Nanobody edits against an Lrp/AsnC ligand-binding domain from Hoeflea

The surface that the nanobody covered on this Hoeflea Lrp/AsnC ligand-binding domain-containing protein was made mostly of loops, including the N-terminus and a stretch near the C-terminus, with parts of strands and helices alongside. Every structure and outcome here was computed, and none was measured.

Target sequence: MTCVFVQLQCQPGKAYAVADKIYDREIVSELYSTSGEFDLMMKIYVPKDEDIGKYIHDNVLNIPGIARSLTTMTFTAF

Starting nanobody: QVQLQESGGGLVQAGGSLRLSCAASGSVDSSNPMGWYRQAPGKQREFVAISLLRGSTYAGSVKGRFTISRDNAKNTVYLQMNSLEPEDTAVYYCNVFVRQEDYWGQGTQVTVSA

Predicted starting complex, target first:
């Protein structure tokens, strides 16, 4: 598996609706509202040998109300 | 160290059902994803299902037919396989992801006859 963090900037007033849709998809390990440029921070696990970009697009980025996203991949655990 | 023990594989006719189990020992808790992959002869290993802290994800080919569940007190994951098809014939491997490393069981054979 691959551990990935995705930050989402939502359209005005849409953060809770987007969060509800993410929960409905049952793909998130952790989901937080955040301050700053982004409205949501999520931790997901992508199945081994999956295309990470396609996985995130198909399971997250197609939710209405997302303005932009930032994906951060992880490597070594300390 | 993490060790995984699968059980529940076997021979079943098409349309039948099987339930796989996988018990994890070692440093595993509910926050560590556990799941199932499968490998048919001559094919690459493919994802089947994964149990997450708050939900479950399935490969498209098994969605609606397979259900993953987890008993966190026993660190055991289950795969209920219904409406089995010959295409589901494979060795099924249990997987857990701990501290950025994948751990694998030895596999259990599932054979679905026409």

Numbering runs sequentially along each chain and follows no antibody scheme. Edits always refer to the binder, and the parent is the best design so far.

In the starting model, binder P33, I50 and F97 gathered around target M1, while Y37, R45, W104 and D102 met target K48. CDR2 lay beside the target stretch from Y23 to S29, and Q100 of CDR3 reached target T74 to A77.

Due to I50S, L52N and Q100L, the interaction was predicted to weaken. In the parent, I50 rested on target M1, L52 on I27 and Y45, and Q100 hydrogen-bonded to T74 and the F75 backbone. The variant could not be placed reliably, perhaps because it gave up both nonpolar bulk and a hydrogen-bonding amide.

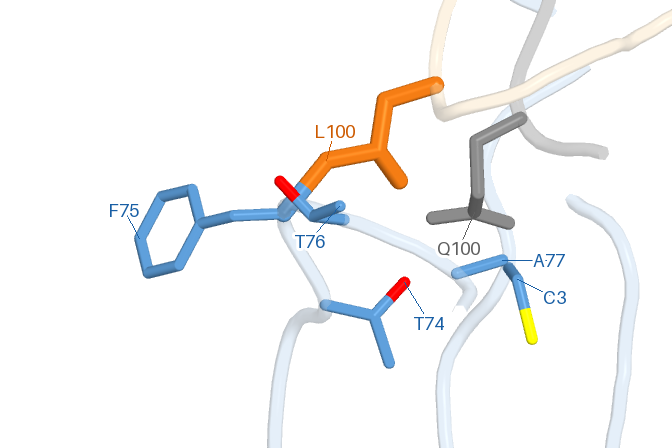
Q100L beside target T74, F75 and A77, with the old side chain in gray, the new one in orange and target residues in blue. In every panel, a dashed line is a polar contact in that particular model; the text counts only contacts that most of the models share.

The R54Y and T57F variant lost predicted affinity. In CDR2, R54 had lain against target Y23, and T57 had grazed E26, I27 and Y55. No dependable complex emerged, so it was unclear whether the lost charge or the added rings mattered more.

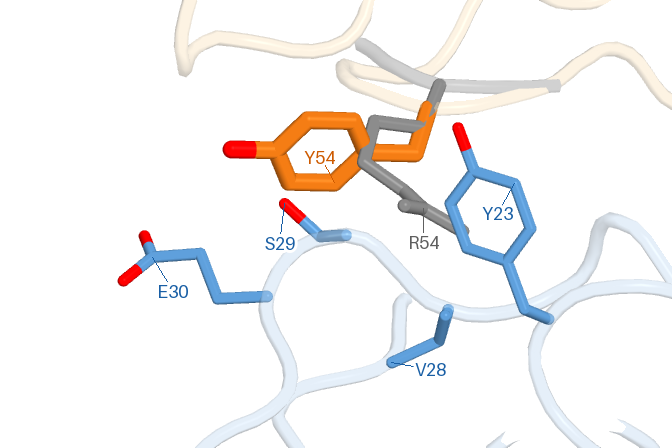
R54Y with target Y23, V28, S29 and E30.

Evaluating S56N with F97M gave a binder modelled as looser than the parent. S56 had only brushed target E26, whereas F97 in CDR3 had pressed against M1 and Y45. The new pose was uncertain. A flexible, unbranched methionine may have filled that nonpolar site less well, though the edits were not separated.

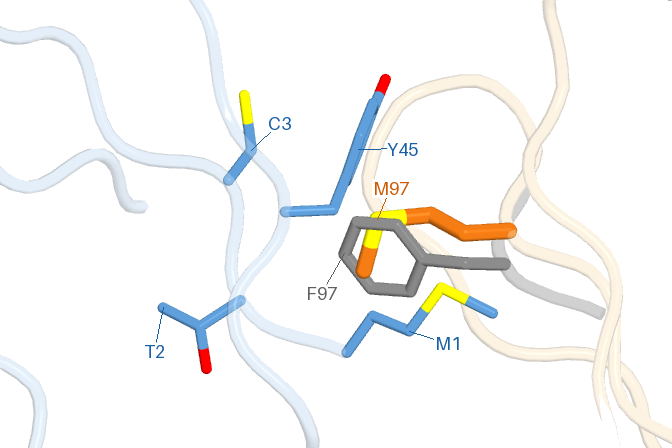
F97M with target M1, C3 and Y45.

From what the model said, I50V, G55N and D102Y likely diminished binding. Valine shortened a side chain touching target M1, and asparagine replaced a glycine near E26. Tyrosine removed the carboxylate with which D102 held both the M1 backbone and the charge of K48. That was a plausible cost, but there was no trustworthy pose to confirm it.

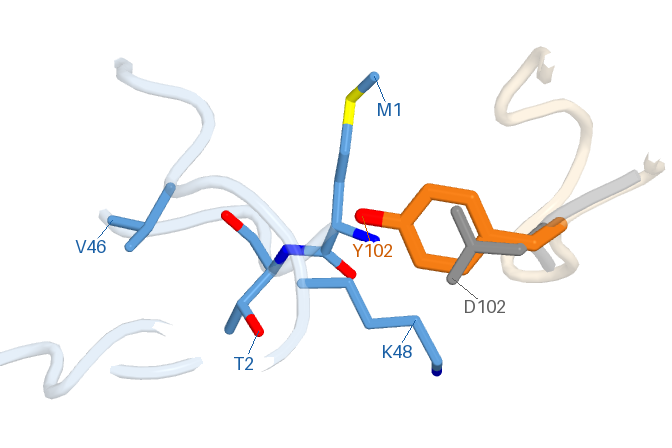
D102Y, laid onto the parent's pose, with target M1 and K48.

Checked in silico, L53I, N95S and Q100R looked like a downgrade. L53 and N95 had made only glancing contact with target S29 and M1, respectively. The model did not settle on a complex, possibly because a long, charged arginine could not reproduce the hydrogen bonds of Q100 to target T74 and F75.

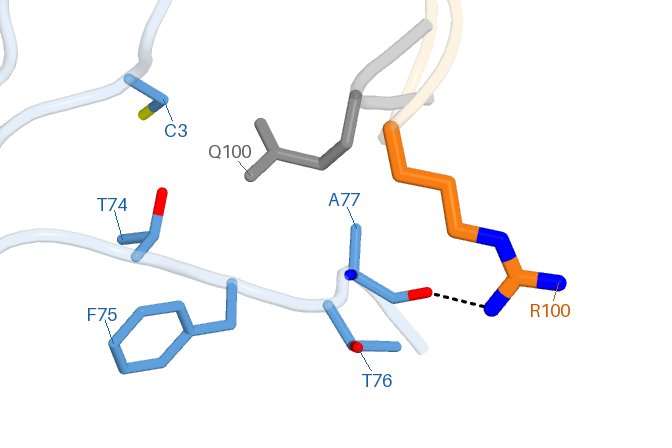
Q100R with target T74, F75 and A77.

With N95E and D102T, the computed interaction was undermined. These edits moved an acid from position 102, where it paired with target K48, to position 95, at the fringe of M1. The placement became unreliable, suggesting that a nearby negative charge was no substitute for the original salt bridge.

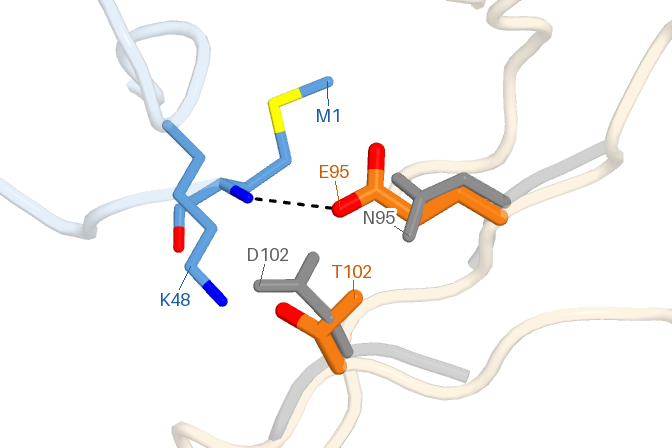
D102T and N95E with target M1 and K48.

The variant carrying P33F, T57Y and F97A was expected to lose affinity. P33 in CDR1 and F97 had shared target M1 and Y45, while T57 sat at the edge of the site. No firm pose resulted. A ring at 33 apparently did not make up for the one removed at 97, though the tyrosine could also have interfered.

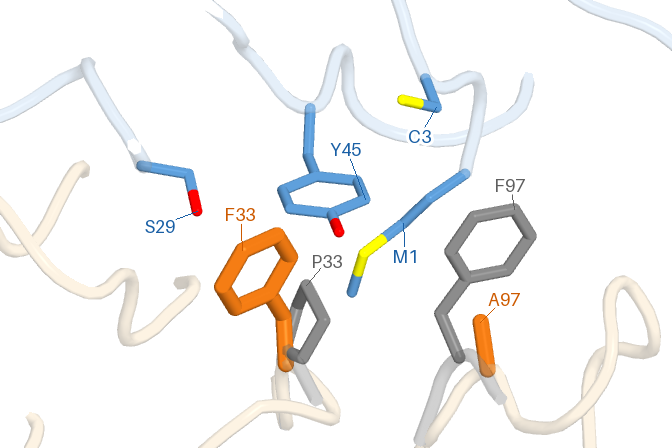
P33F and F97A, laid onto the parent's pose, with target M1 and Y45.

S31A, R54L and N95F together made a looser predicted binder than the parent. S31 had skimmed target Y45 and N95 had skimmed M1, so the most substantial contact at stake was R54 against Y23. All three edits replaced polar groups with nonpolar ones, but the pose was too doubtful to show which hurt.

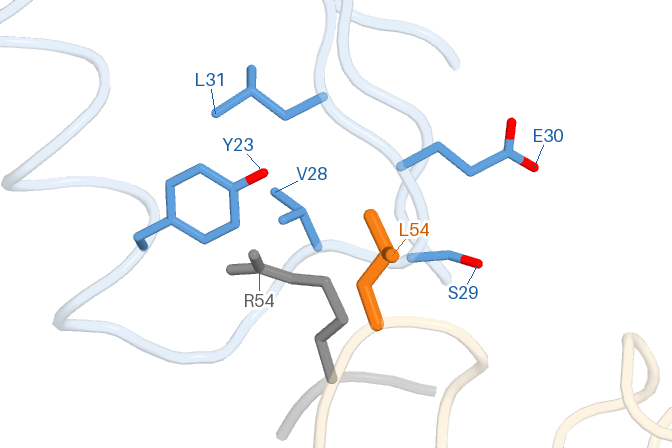
R54L with target Y23, V28, S29 and E30.

According to the model, L53H, G55D and S56H likely enhanced binding by a large margin. All three CDR2 positions had scarcely reached the target before. Now H53 hydrogen-bonded to the backbone of target S29, D55 lay against I27 and V28, and H56 made two hydrogen bonds with E26, one of them backbone to backbone.

Their neighbours joined in. Binder L52 reached target S29, and R54 gained a hydrogen bond to the Y23 backbone and a salt bridge with E26. Framework R45 lost its salt bridge with target D49, along with its approach to the like-charged K48. Polar groups probably suited this loop because it offered free backbone groups and an acid as partners. No single edit could be credited, and all three were carried forward in the new parent.

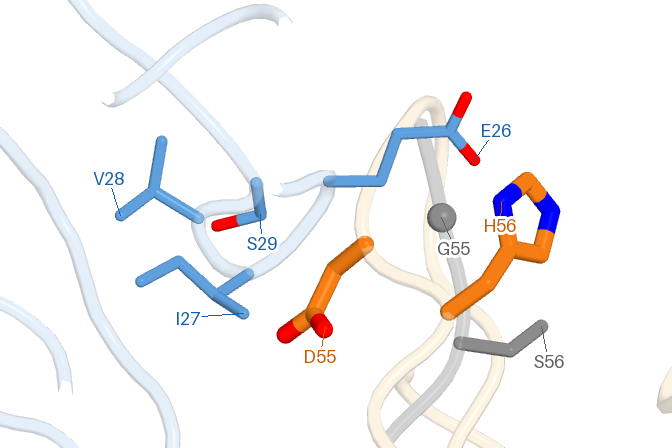
G55D and S56H with target E26, I27, V28 and S29.

In silico, H53L, D55G and Q100N looked like a large downgrade. N100 kept the contacts that glutamine had made, but the two reversions left positions 53 and 55 only loosely touching the target. The hydrogen bond to target S29 disappeared, as did the bonds from R54 to Y23 and E26, and L52 shifted from S29 to I27. This pointed to CDR2 as the cause and suggested that H56 alone could not hold the arrangement.

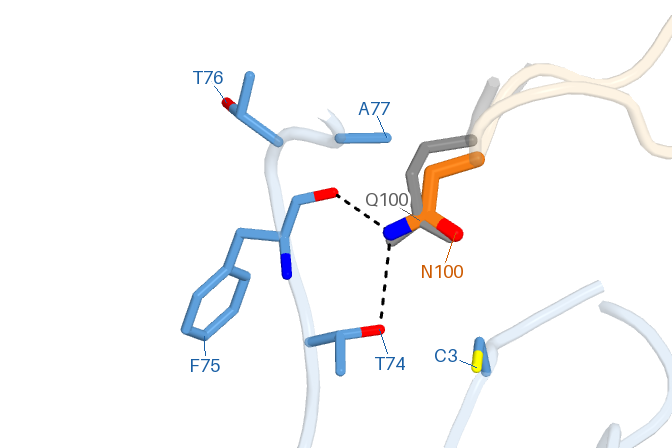
Q100N with target T74, F75 and A77.

Owing to I50W and D55L, the predicted interaction was severely weakened. Tryptophan put a double ring where I50 met target M1, and leucine replaced the aspartate against I27 and V28. No credible complex was found. The tryptophan may have been too large, or position 55 may have needed its polar group despite its nonpolar neighbours.

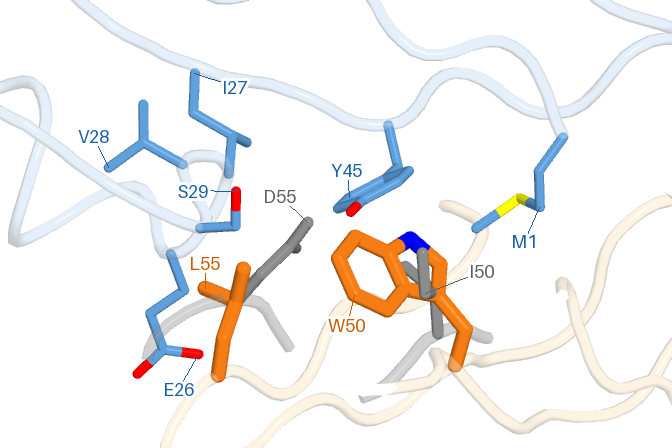
D55L and I50W with target M1, I27, V28 and Y45.

The F97M, Q100W and D102A variant lost much of its computed affinity. It altered three CDR3 contacts at once: the ring on target M1 and Y45, the amide bonded to T74 and F75, and the acid paired with K48. Its pose was unresolved, suggesting that the intact CDR2 could not carry the interface alone.

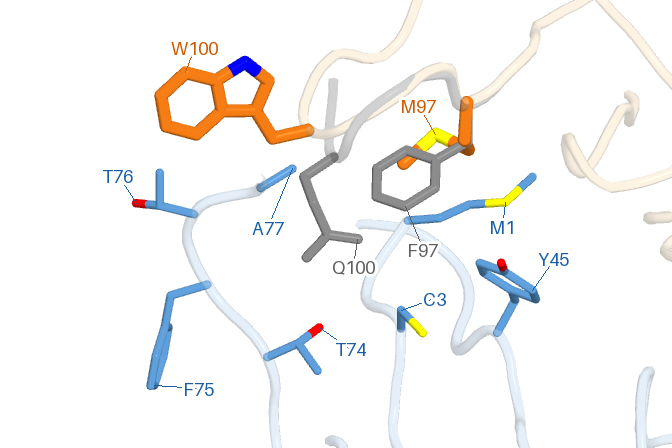
Q100W and F97M, laid onto the parent's pose, with target M1, Y45, T74 and F75.

When N95F and D102Y were evaluated, the binder was predicted to be far looser than the parent. Two rings replaced a light contact with target M1 and the acid that linked M1 and K48. The model offered no secure placement. Lost charge pairing and crowding around M1 were both possible reasons.

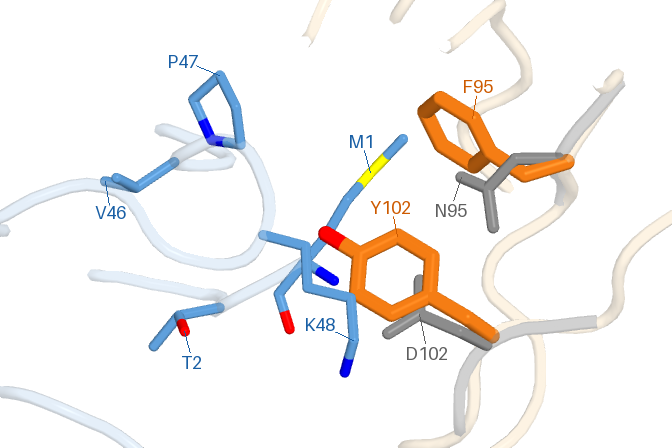
D102Y and N95F, laid onto the parent's pose, with target M1, P47 and K48.

The model indicated that H53N, D55Y and D102G likely reduced binding sharply. The replaced residues had engaged the target's S29 backbone, I27 and V28, and M1 and K48, respectively. With two separate parts of the interface disturbed and no reliable pose, the loss could not be assigned to one edit.

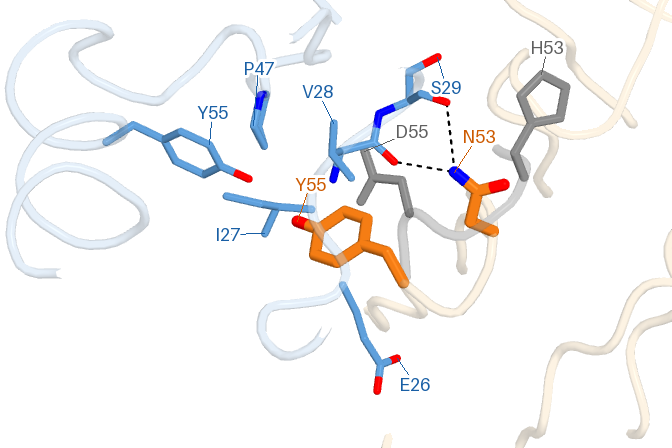
D55Y and H53N with target E26, I27, V28 and S29.

Checked computationally, S31A and T57I looked like a step down. A31 lost the faint contact with target Y45, while I57 settled against I27. Binder R45 regained its salt bridge with target D49 and its closeness to K48, and F47 reached target E50. However, H53 and R54 lost their hydrogen bonds to the target backbone, and L52 left S29. The new contacts seemed to be worth less than the CDR2 network they replaced.

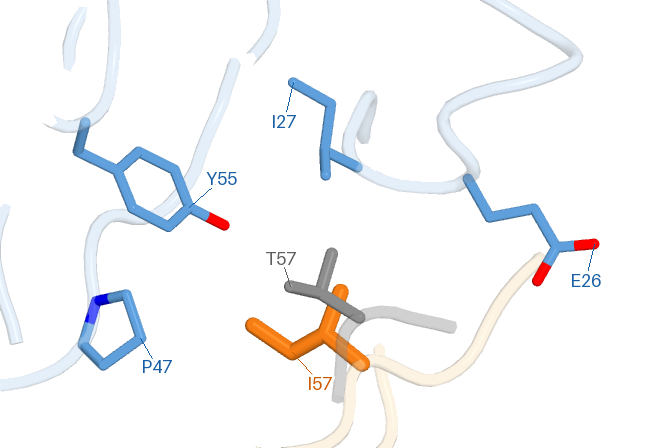
T57I with target E26, I27 and Y55.

Due to P33L, D55V and R99Y, the modelled interaction was greatly undermined. P33 had sat against target M1 and Y45, D55 against I27 and V28, and R99 just within reach of A77 and F78. The pose was not dependable. Replacing the proline or putting a branched valine at 55 could have reshaped either binder loop.

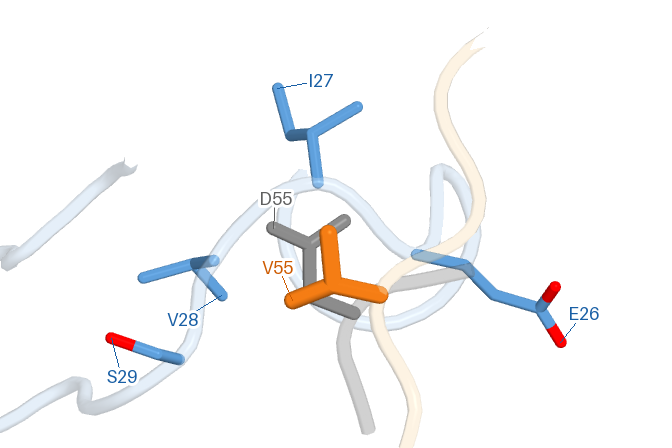
D55V with target E26, I27, V28 and S29.

The D55G and T57N variant showed a large drop in predicted affinity. Glycine removed the side chain lying on target I27 and V28, and asparagine altered a marginal contact nearby. No convincing complex formed. Together with the earlier reversion, this suggested that D55 helped organize CDR2, although it was never changed alone.

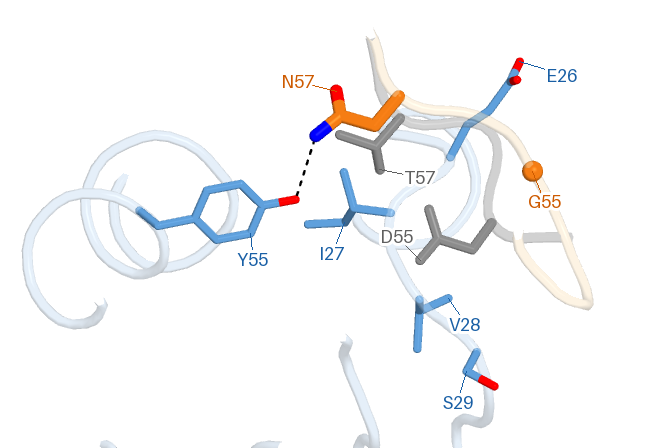
D55G and T57N with target E26, I27, V28 and Y55.

On evaluation, I50H with F97L gave a tighter predicted binder than the parent. I50 had touched only target M1, whereas H50 lay against M1, Y45 and P47 and hydrogen-bonded to the Y45 backbone. L97 kept the phenylalanine's contacts with M1 and Y45. Histidine probably fitted because it combined a compact ring with a polar nitrogen, a pairing that serine, valine and tryptophan did not offer at that size. The edits were not separated, and both were kept.

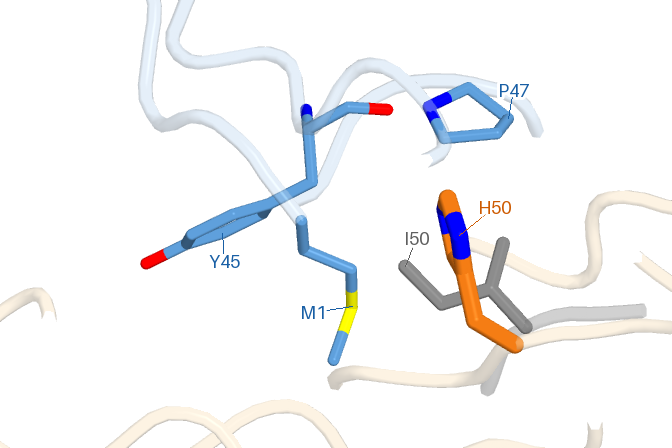
I50H with target M1, Y45 and P47.

That variant was the best overall. It carried I50H, L53H, G55D, S56H and F97L, had a confidently modelled interface, and was predicted to bind far better than the start.

Final nanobody: QVQLQESGGGLVQAGGSLRLSCAASGSVDSSNPMGWYRQAPGKQREFVAHSLHRDHTYAGSVKGRFTISRDNAKNTVYLQMNSLEPEDTAVYYCNVLVRQEDYWGQGTQVTVSA

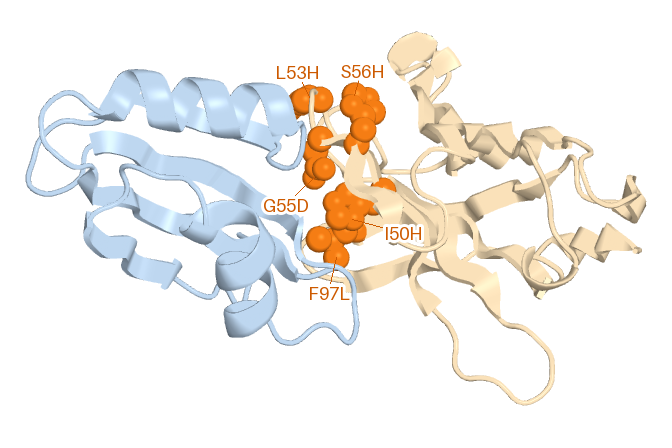
The whole final complex, with the target in pale blue, the binder in pale orange and the side chains that differ from the start as orange spheres.

Overall, the predictions favored a polar CDR2 along target Y23 to S29, with histidines at binder 53 and 56, arginine at 54 and aspartate at 55, supported by L52. Around target M1 and Y45 they favored P33, a compact hydrogen-bonding ring at 50, and leucine or phenylalanine at 97. They also favored an acid at 102 for target M1 and K48, and an amide at 100 for T74 and F75. Framework Y37, F47 and W104 covered target P47 and K48 and were never varied.

The predictions went against every variant that replaced D102, R54 or the acquired D55, changed P33, N95 or T57, or put methionine or alanine at 97. Since edits always came in groups, these were associations and not isolated effects. The broad pattern in the models was to preserve hydrogen bonds to the target backbone and avoid trading them for hydrophobic bulk.